# Reshaping a nanobody against a recombinase catalytic domain

This site posed a mixed chemical problem. Its helices offered leucine, isoleucine and proline, interrupted by arginine and glutamines, while the adjoining strand and loop were rich in acidic residues. A binder had to cover greasy surface without stranding polar groups away from water or a partner.

The target was a resolvase/invertase-type recombinase catalytic domain-containing protein from Pseudonocardiaceae, possibly a single domain of it.

Target sequence: MSNLKPLAYGYLRLSPEIDDGTVRVIELKVKQHAEALGYEFATYFYEDGSGCFSAWNELLTEVQRADAHHVIVPSLDHLTSHPILRLSLLQRAQEAKVEVHELSDE

The binder was a 118-residue nanobody, with three binding loops (CDR1 to CDR3) on a supporting framework.

Starting sequence: QVQLQESGGGLVQAGGSLRLSCAASGTLIRLHQPGWYRQAPGKEREFVATIERSGDTYYADSVKGRFTISRDNAKNTVYLQMNSLKPEDTAVYYCAVIAKVRSVRIYWGQGTQVTVSS

The two are predicted to dock like this:
């Protein structure tokens, strides 16, 4: 099948306490959400609980390299709990022409 | 599309007060995290205040105790009450919101000038 769907990536922040079953549920929801929006799902990027955002920056670099424009996160709180940082991270995505999507039905 | 309109800026004497308003309009908008930023000539834009959906507020150290952010969810409007104004508060004040229309995006207002004379 010829596939012309836009690509989407997932971003997950994993706490050290999260179990593998919960991670799989979140991964499925992220992929299903991308597909429901009409995107082809590419892959996940994982951030550990260290408070850094190296995986977020690597993800934005990869999305730009692939000429993609879509990232799925479980929620904005999942991205970060810090409101000032949240705006900064979203601004970086917006400057890279990346649309951020949540799983929540708002 | 989300559109933001700031108002309430102007010229005020040191020690005075101003109240800025930022009204958001657009189809099916939900404001996640409205906030205020400011930019003085020749300087980078800096954070002033934000209010989360929970109602929790956050302020830059330079304005804490003098400025108060609030919101009216029914009107999709956020306010910044600025008291005890100082000349160093002189800047263009921008409203910024994190909002979801189709995707999560940051929207910026056009800015409103605040000038505090000594």

All structures and binding outcomes here were predicted by computer rather than measured. Numbering runs sequentially along each chain and follows no antibody scheme. Mutations were always in the binder, and each candidate was compared with its parent, the best design up to that point.

## 1. T50S, K100H and I106N

Together, T50S, K100H and I106N greatly weakened predicted affinity, so the starting design remained the parent. In it, binder T50 rested on target P83, K100 hydrogen-bonded to the backbone of target S104, and I106 lay against target L87, L90 and Q91. The candidate could not be placed reliably. A polar asparagine beside leucines was a plausible liability, though its effect was not isolated.

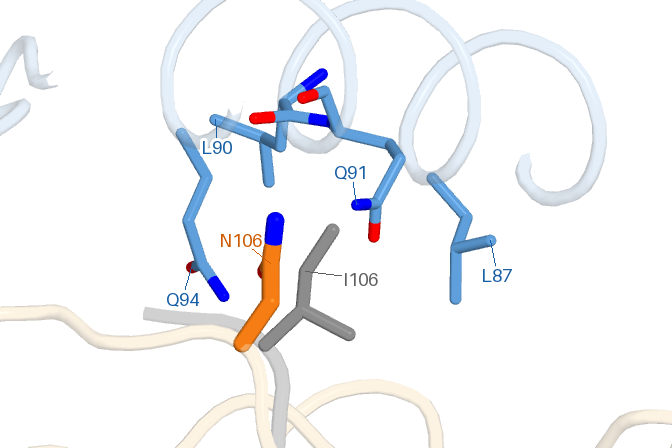
I106N laid onto the parent's pose near target L87, L90, Q91 and Q94, with the old side chain gray, the new one orange and target residues blue. Throughout, dashed lines are the polar contacts of just the one model drawn; the text counts only contacts that most of the models share.

## 2. I98L

As a variant of the parent, I98L was a weaker predicted binder and was dropped. The CDR3 isoleucine had reached target R86, L87 and L90, whereas leucine kept only L90. The two side chains are isomers, but isoleucine branches nearer the backbone, so shape appeared to matter beyond hydrophobicity.

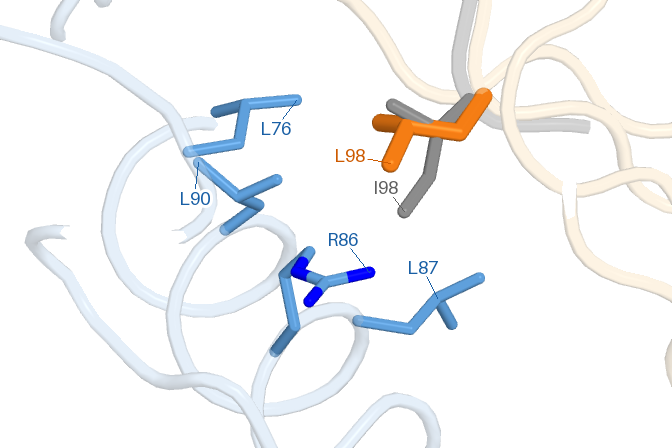
I98L beside target L76, R86, L87 and L90.

## 3. I106V

I read I106V as a gain for predicted binding, and it was carried forward. Valine, one carbon smaller, gave up contact with target Q91 but kept L87, L90 and the backbone hydrogen bond to Q94. Elsewhere, binder T50 eased off target P83, and binder E52 no longer sat close to the like-charged target D77. The smaller side chain may have let the nanobody settle with less repulsion.

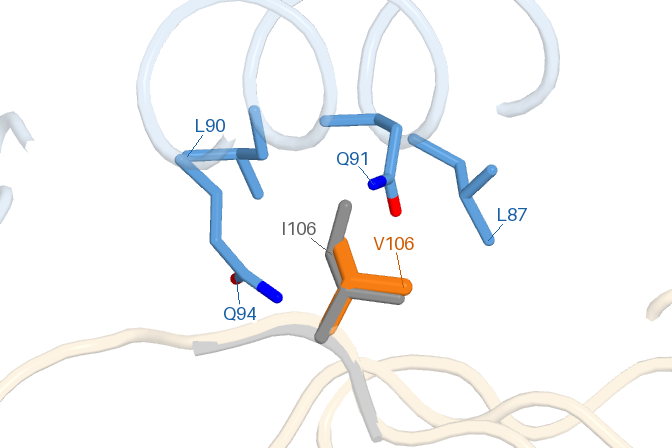
I106V among target L87, L90, Q91 and Q94.

## 4. T50F, I98F and V104F

Computed binding strength with T50F, I98F and V104F was far lower than for the parent, which stayed. Binder T50 had only grazed target P83, but I98 fitted against the helix, and V104 contacted target L76, L90 and E102. No convincing complex emerged, perhaps because the aromatic rings overfilled spaces suited to smaller side chains.

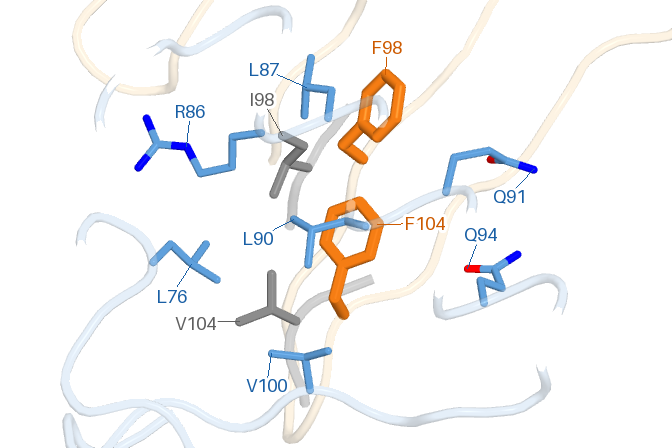
V104F and I98F with target L76, R86, L87, L90, Q91, Q94 and V100.

## 5. S103P

For S103P, the predicted verdict was an impaired binder, and it was set aside. Serine had leaned on target H101, while proline met E99 instead. Binder K100 lost its salt bridge to target D105, and binder H32 and R105 left target L76 and Q94, respectively. New contacts, from binder Y58 to target I84 and binder K100 to target L76, apparently did not compensate.

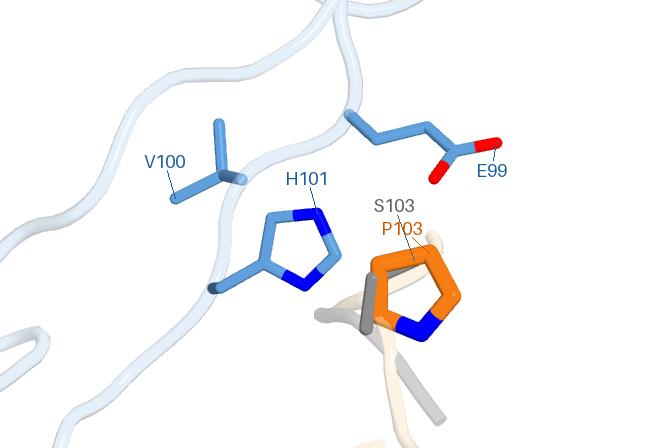
S103P next to target E99, V100 and H101.

## 6. E52D, I98G and K100N

The combination of E52D, I98G and K100N sharply reduced modelled affinity and was discarded. In the parent, binder E52 and K100 formed salt bridges with target R86 and D105, respectively. Aspartate has less reach than glutamate, asparagine has no charge, and glycine offers the helix no side chain. Any of these could explain why no dependable binding mode was found.

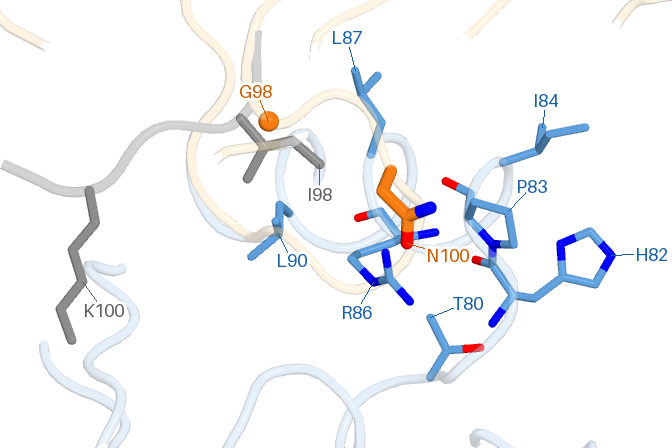
I98G and K100N laid onto the parent's pose, with target T80, H82, P83, I84, R86, L87 and L90.

## 7. Y58T, R102I and R105K

Relative to the parent, the candidate with Y58T, R102I and R105K was a much weaker predicted binder and was not kept. Binder Y58 had covered target P83, R105 had lain against target Q94, and R102 had just brushed target H101. Aromatic rings stack well on proline, making the lost tyrosine a suspect, but the candidate's placement was too uncertain to tell.

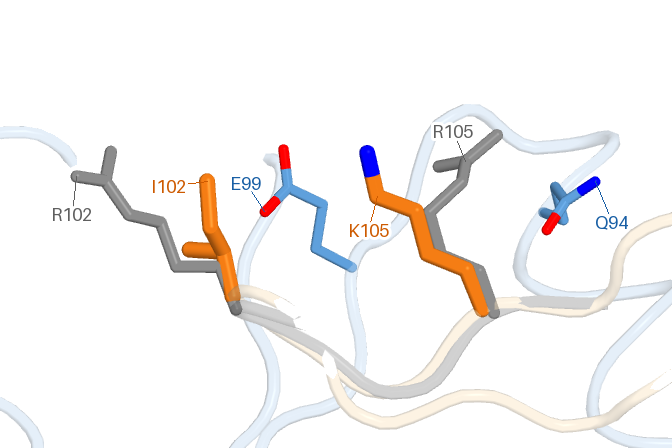
R105K and R102I near target Q94 and E99.

## 8. R30L, A96K and V104A

To my eye, R30L, A96K and V104A were a large loss for predicted binding, and the parent stood. Binder R30 and A96 had scarcely reached target D105 and L87, respectively, while V104 was well embedded. No trustworthy pose resulted. Alanine may have left a hollow by target L76, or lysine may have pushed charge against target L87.

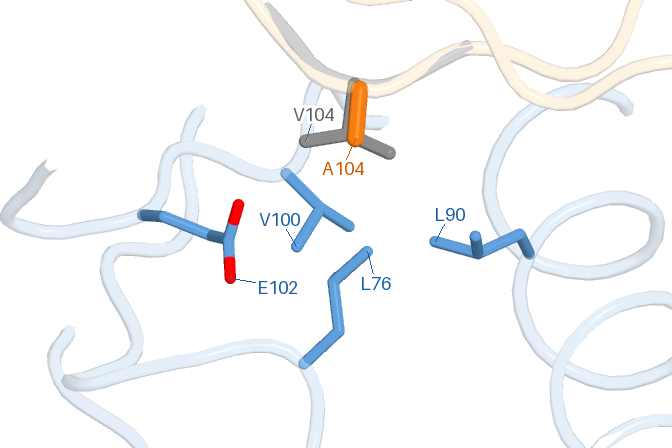
V104A with target L76, L90, V100 and E102.

## 9. L28N, R102G and S103P

Predicted binding strength with L28N, R102G and S103P was higher than for the parent, and all three were carried forward. Proline now touched both target E99 and H101, while binder N28 and G102 made no lasting contact. Binder R30 gained a hydrogen bond to the backbone of target D105, and V106 reached target Q91, although V104 left target E102.

S103P alone had scored worse, so its context evidently mattered. A flexible glycine next door may have helped the loop accommodate the rigid proline, though L28N could also have contributed.

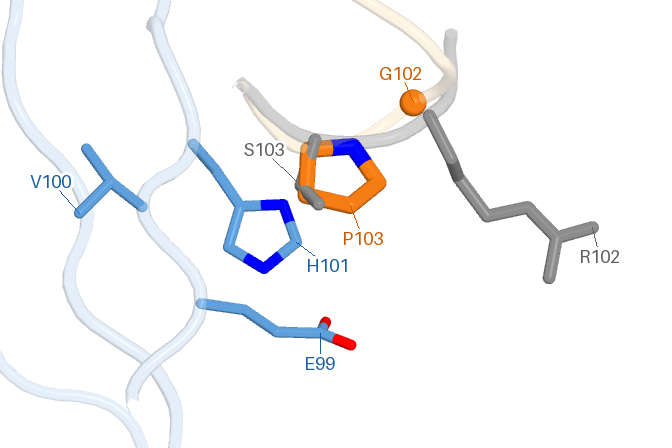
S103P and R102G beside target E99, V100 and H101.

## 10. R53K, I98R and R105K

Introducing R53K, I98R and R105K severely lowered expected affinity, so none was retained. Binder R53 had formed a salt bridge with target E102 and a hydrogen bond to the backbone of target E106, while R105 met target Q94. The candidate found no secure pose. Both lysines preserved charge, so the likeliest culprit was I98R, which brought a long, charged side chain to target L87 and L90.

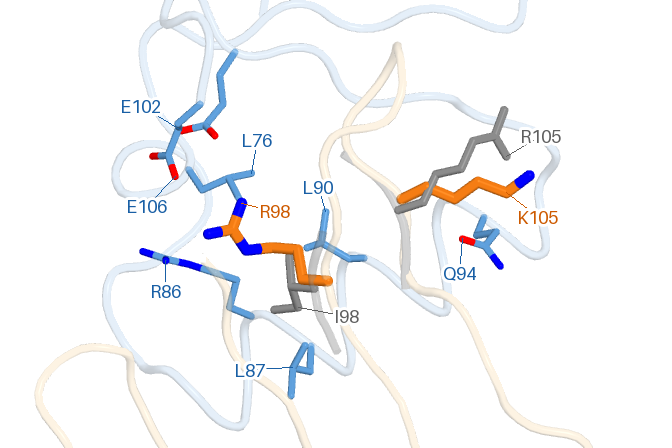
I98R and R105K with target L76, R86, L87, L90, Q94, E102 and E106.

## 11. A96V

The computed verdict on A96V was a roughly equivalent binder, and the parent kept alanine. Valine turned a glancing touch on target L87 into proper packing, but this additional hydrophobic contact brought no evident benefit.

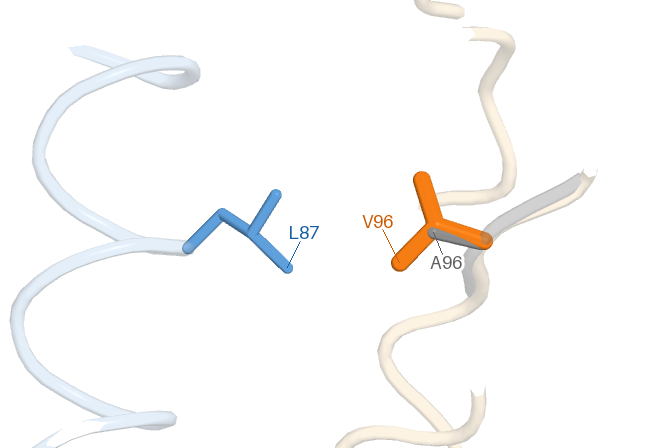
A96V next to target L87.

## 12. R53S, P103S and V106L

As a variant of the parent, the R53S, P103S and V106L candidate was a far weaker predicted binder and was dropped. Binder S53 lost arginine's links to target E102 and E106, and S103 only skimmed the strand. Binder L106 kept its backbone bond to target Q94 and its contact with Q91, but left L87 and L90. Binder V104 also traded target L90 for E102, and K100 lost a salt bridge to target E102. Uncovering the leucines plausibly contributed.

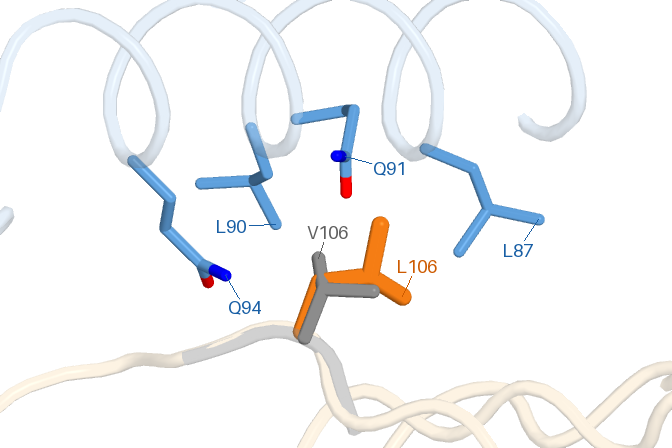
V106L among target L87, L90, Q91 and Q94.

## 13. T50I, P103M and R105L

I saw T50I, P103M and R105L as a heavy loss for modelled binding, and the parent was unchanged. Isoleucine gained packing on target P83 and I84, but methionine held target E99 without H101, and leucine nearly lost target Q94. These CDR3 losses, perhaps with the removal of proline's stiffness, may have outweighed the added packing.

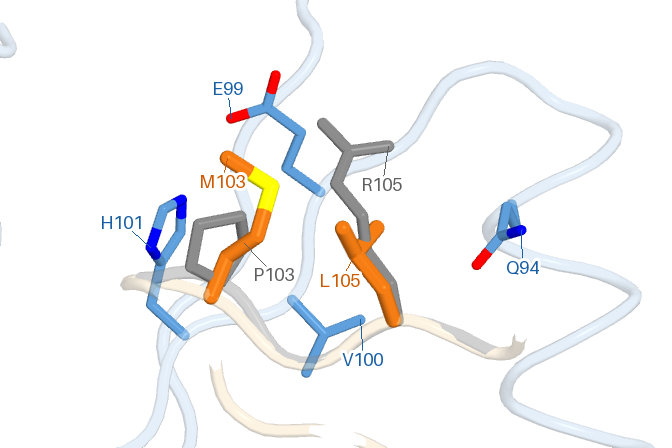
P103M and R105L near target Q94, E99, V100 and H101.

## 14. Y58R

Predicted binding strength for Y58R fell far below the parent's, so tyrosine stayed. Arginine still contacted target P83, as binder T50 now did too, while binder K100 lost its hydrogen bond to target S104 and V104 left target L90. A flexible, charged side chain was probably a poor substitute for a flat ring against proline.

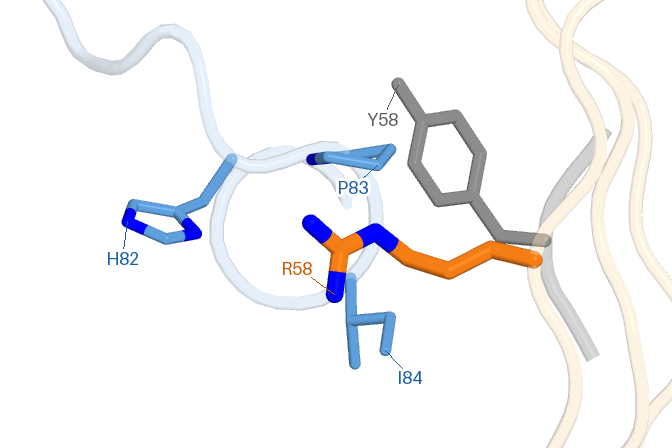
Y58R beside target H82, P83 and I84.

## 15. R30H, P34G and R53H

For R30H, P34G and R53H, the predicted verdict was an improved binder, which became the parent. Binder H30 lost the hydrogen bond to target D105 and only grazed E106, while H53 gave up arginine's links to target E102 and E106. Binder position 34 made no steady contact before or after.

Meanwhile, binder H32 gained target R86, T50 regained target P83, and V104 exchanged target L90 for E102. Glycine may have let CDR1 sit more comfortably, but the contacts did not clearly explain the improvement.

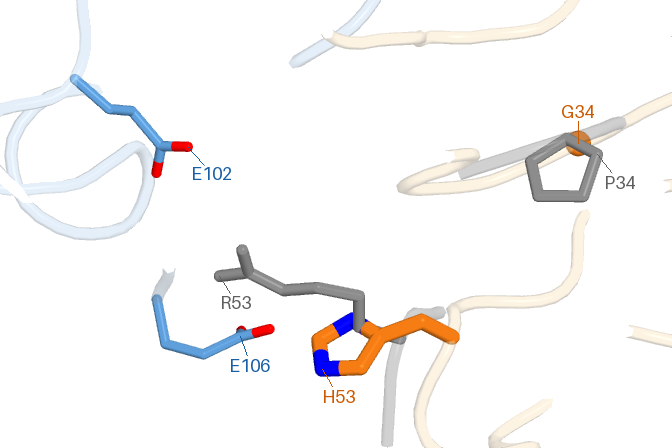
R53H and P34G with target E102 and E106.

## 16. Y58W, P103L and V104P

Together, Y58W, P103L and V104P weakened predicted affinity and were not adopted. Tryptophan kept target P83, and leucine kept target E99 and H101. Binder P104 retained target L76 but lost E102 and the backbone hydrogen bond with V100. Proline has no amide hydrogen to donate, making it a reasonable suspect. Elsewhere, binder H32 left target R86 and V106 gained packing on target Q94.

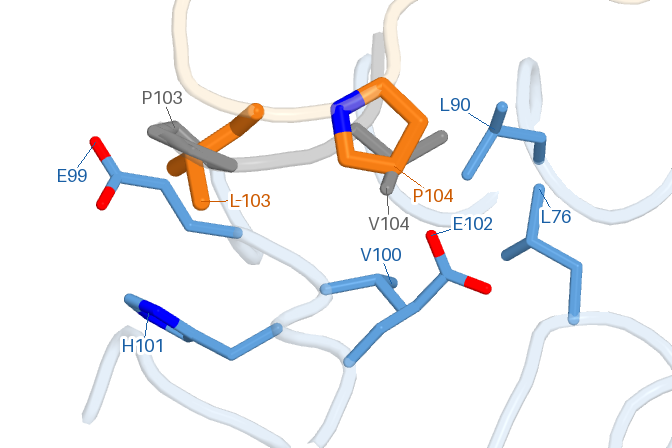
V104P and P103L with target L76, L90, E99, V100, H101 and E102.

## The resulting design and the target's preferences

Candidate 15 was the best overall, with far better predicted binding than the start and a confidently modelled interface. It carried L28N, R30H, P34G, R53H, R102G, S103P and I106V.

Final sequence: QVQLQESGGGLVQAGGSLRLSCAASGTNIHLHQGGWYRQAPGKEREFVATIEHSGDTYYADSVKGRFTISRDNAKNTVYLQMNSLKPEDTAVYYCAVIAKVGPVRVYWGQGTQVTVSS

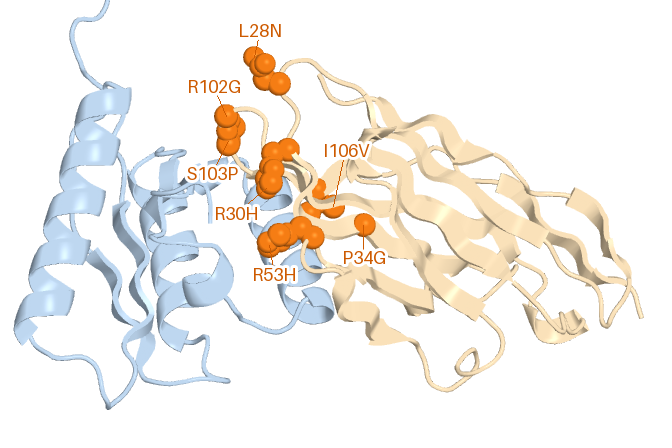
The whole final complex, with the target pale blue, the binder pale orange and side chains that differ from the start as orange spheres.

The predictions favored compact, beta-branched hydrophobic residues in CDR3: I98 and V106 against target L87 and L90, and V104 against target L76, its backbone paired with target V100. Binder P103 suited target E99 and H101 when it arrived with G102 and N28.

Around this core, they favored an aromatic residue at binder position 58 over target P83. Binder Y37 and F47, never varied, covered target L87 and I84. Polar partners also persisted: binder Q33 and E52 for target R86, K100 for the backbone of target S104, and W108 for target Q91.

The clearest things to avoid were leucine at binder position 98, arginine at 58 and proline at 103 on its own. Combined mutations suggested also avoiding charge, bulk or glycine at 98, departures from valine at 104, and asparagine or leucine at 106. Overall, the predictions favored a close fit to the helical patch over simply adding contacts or salt bridges.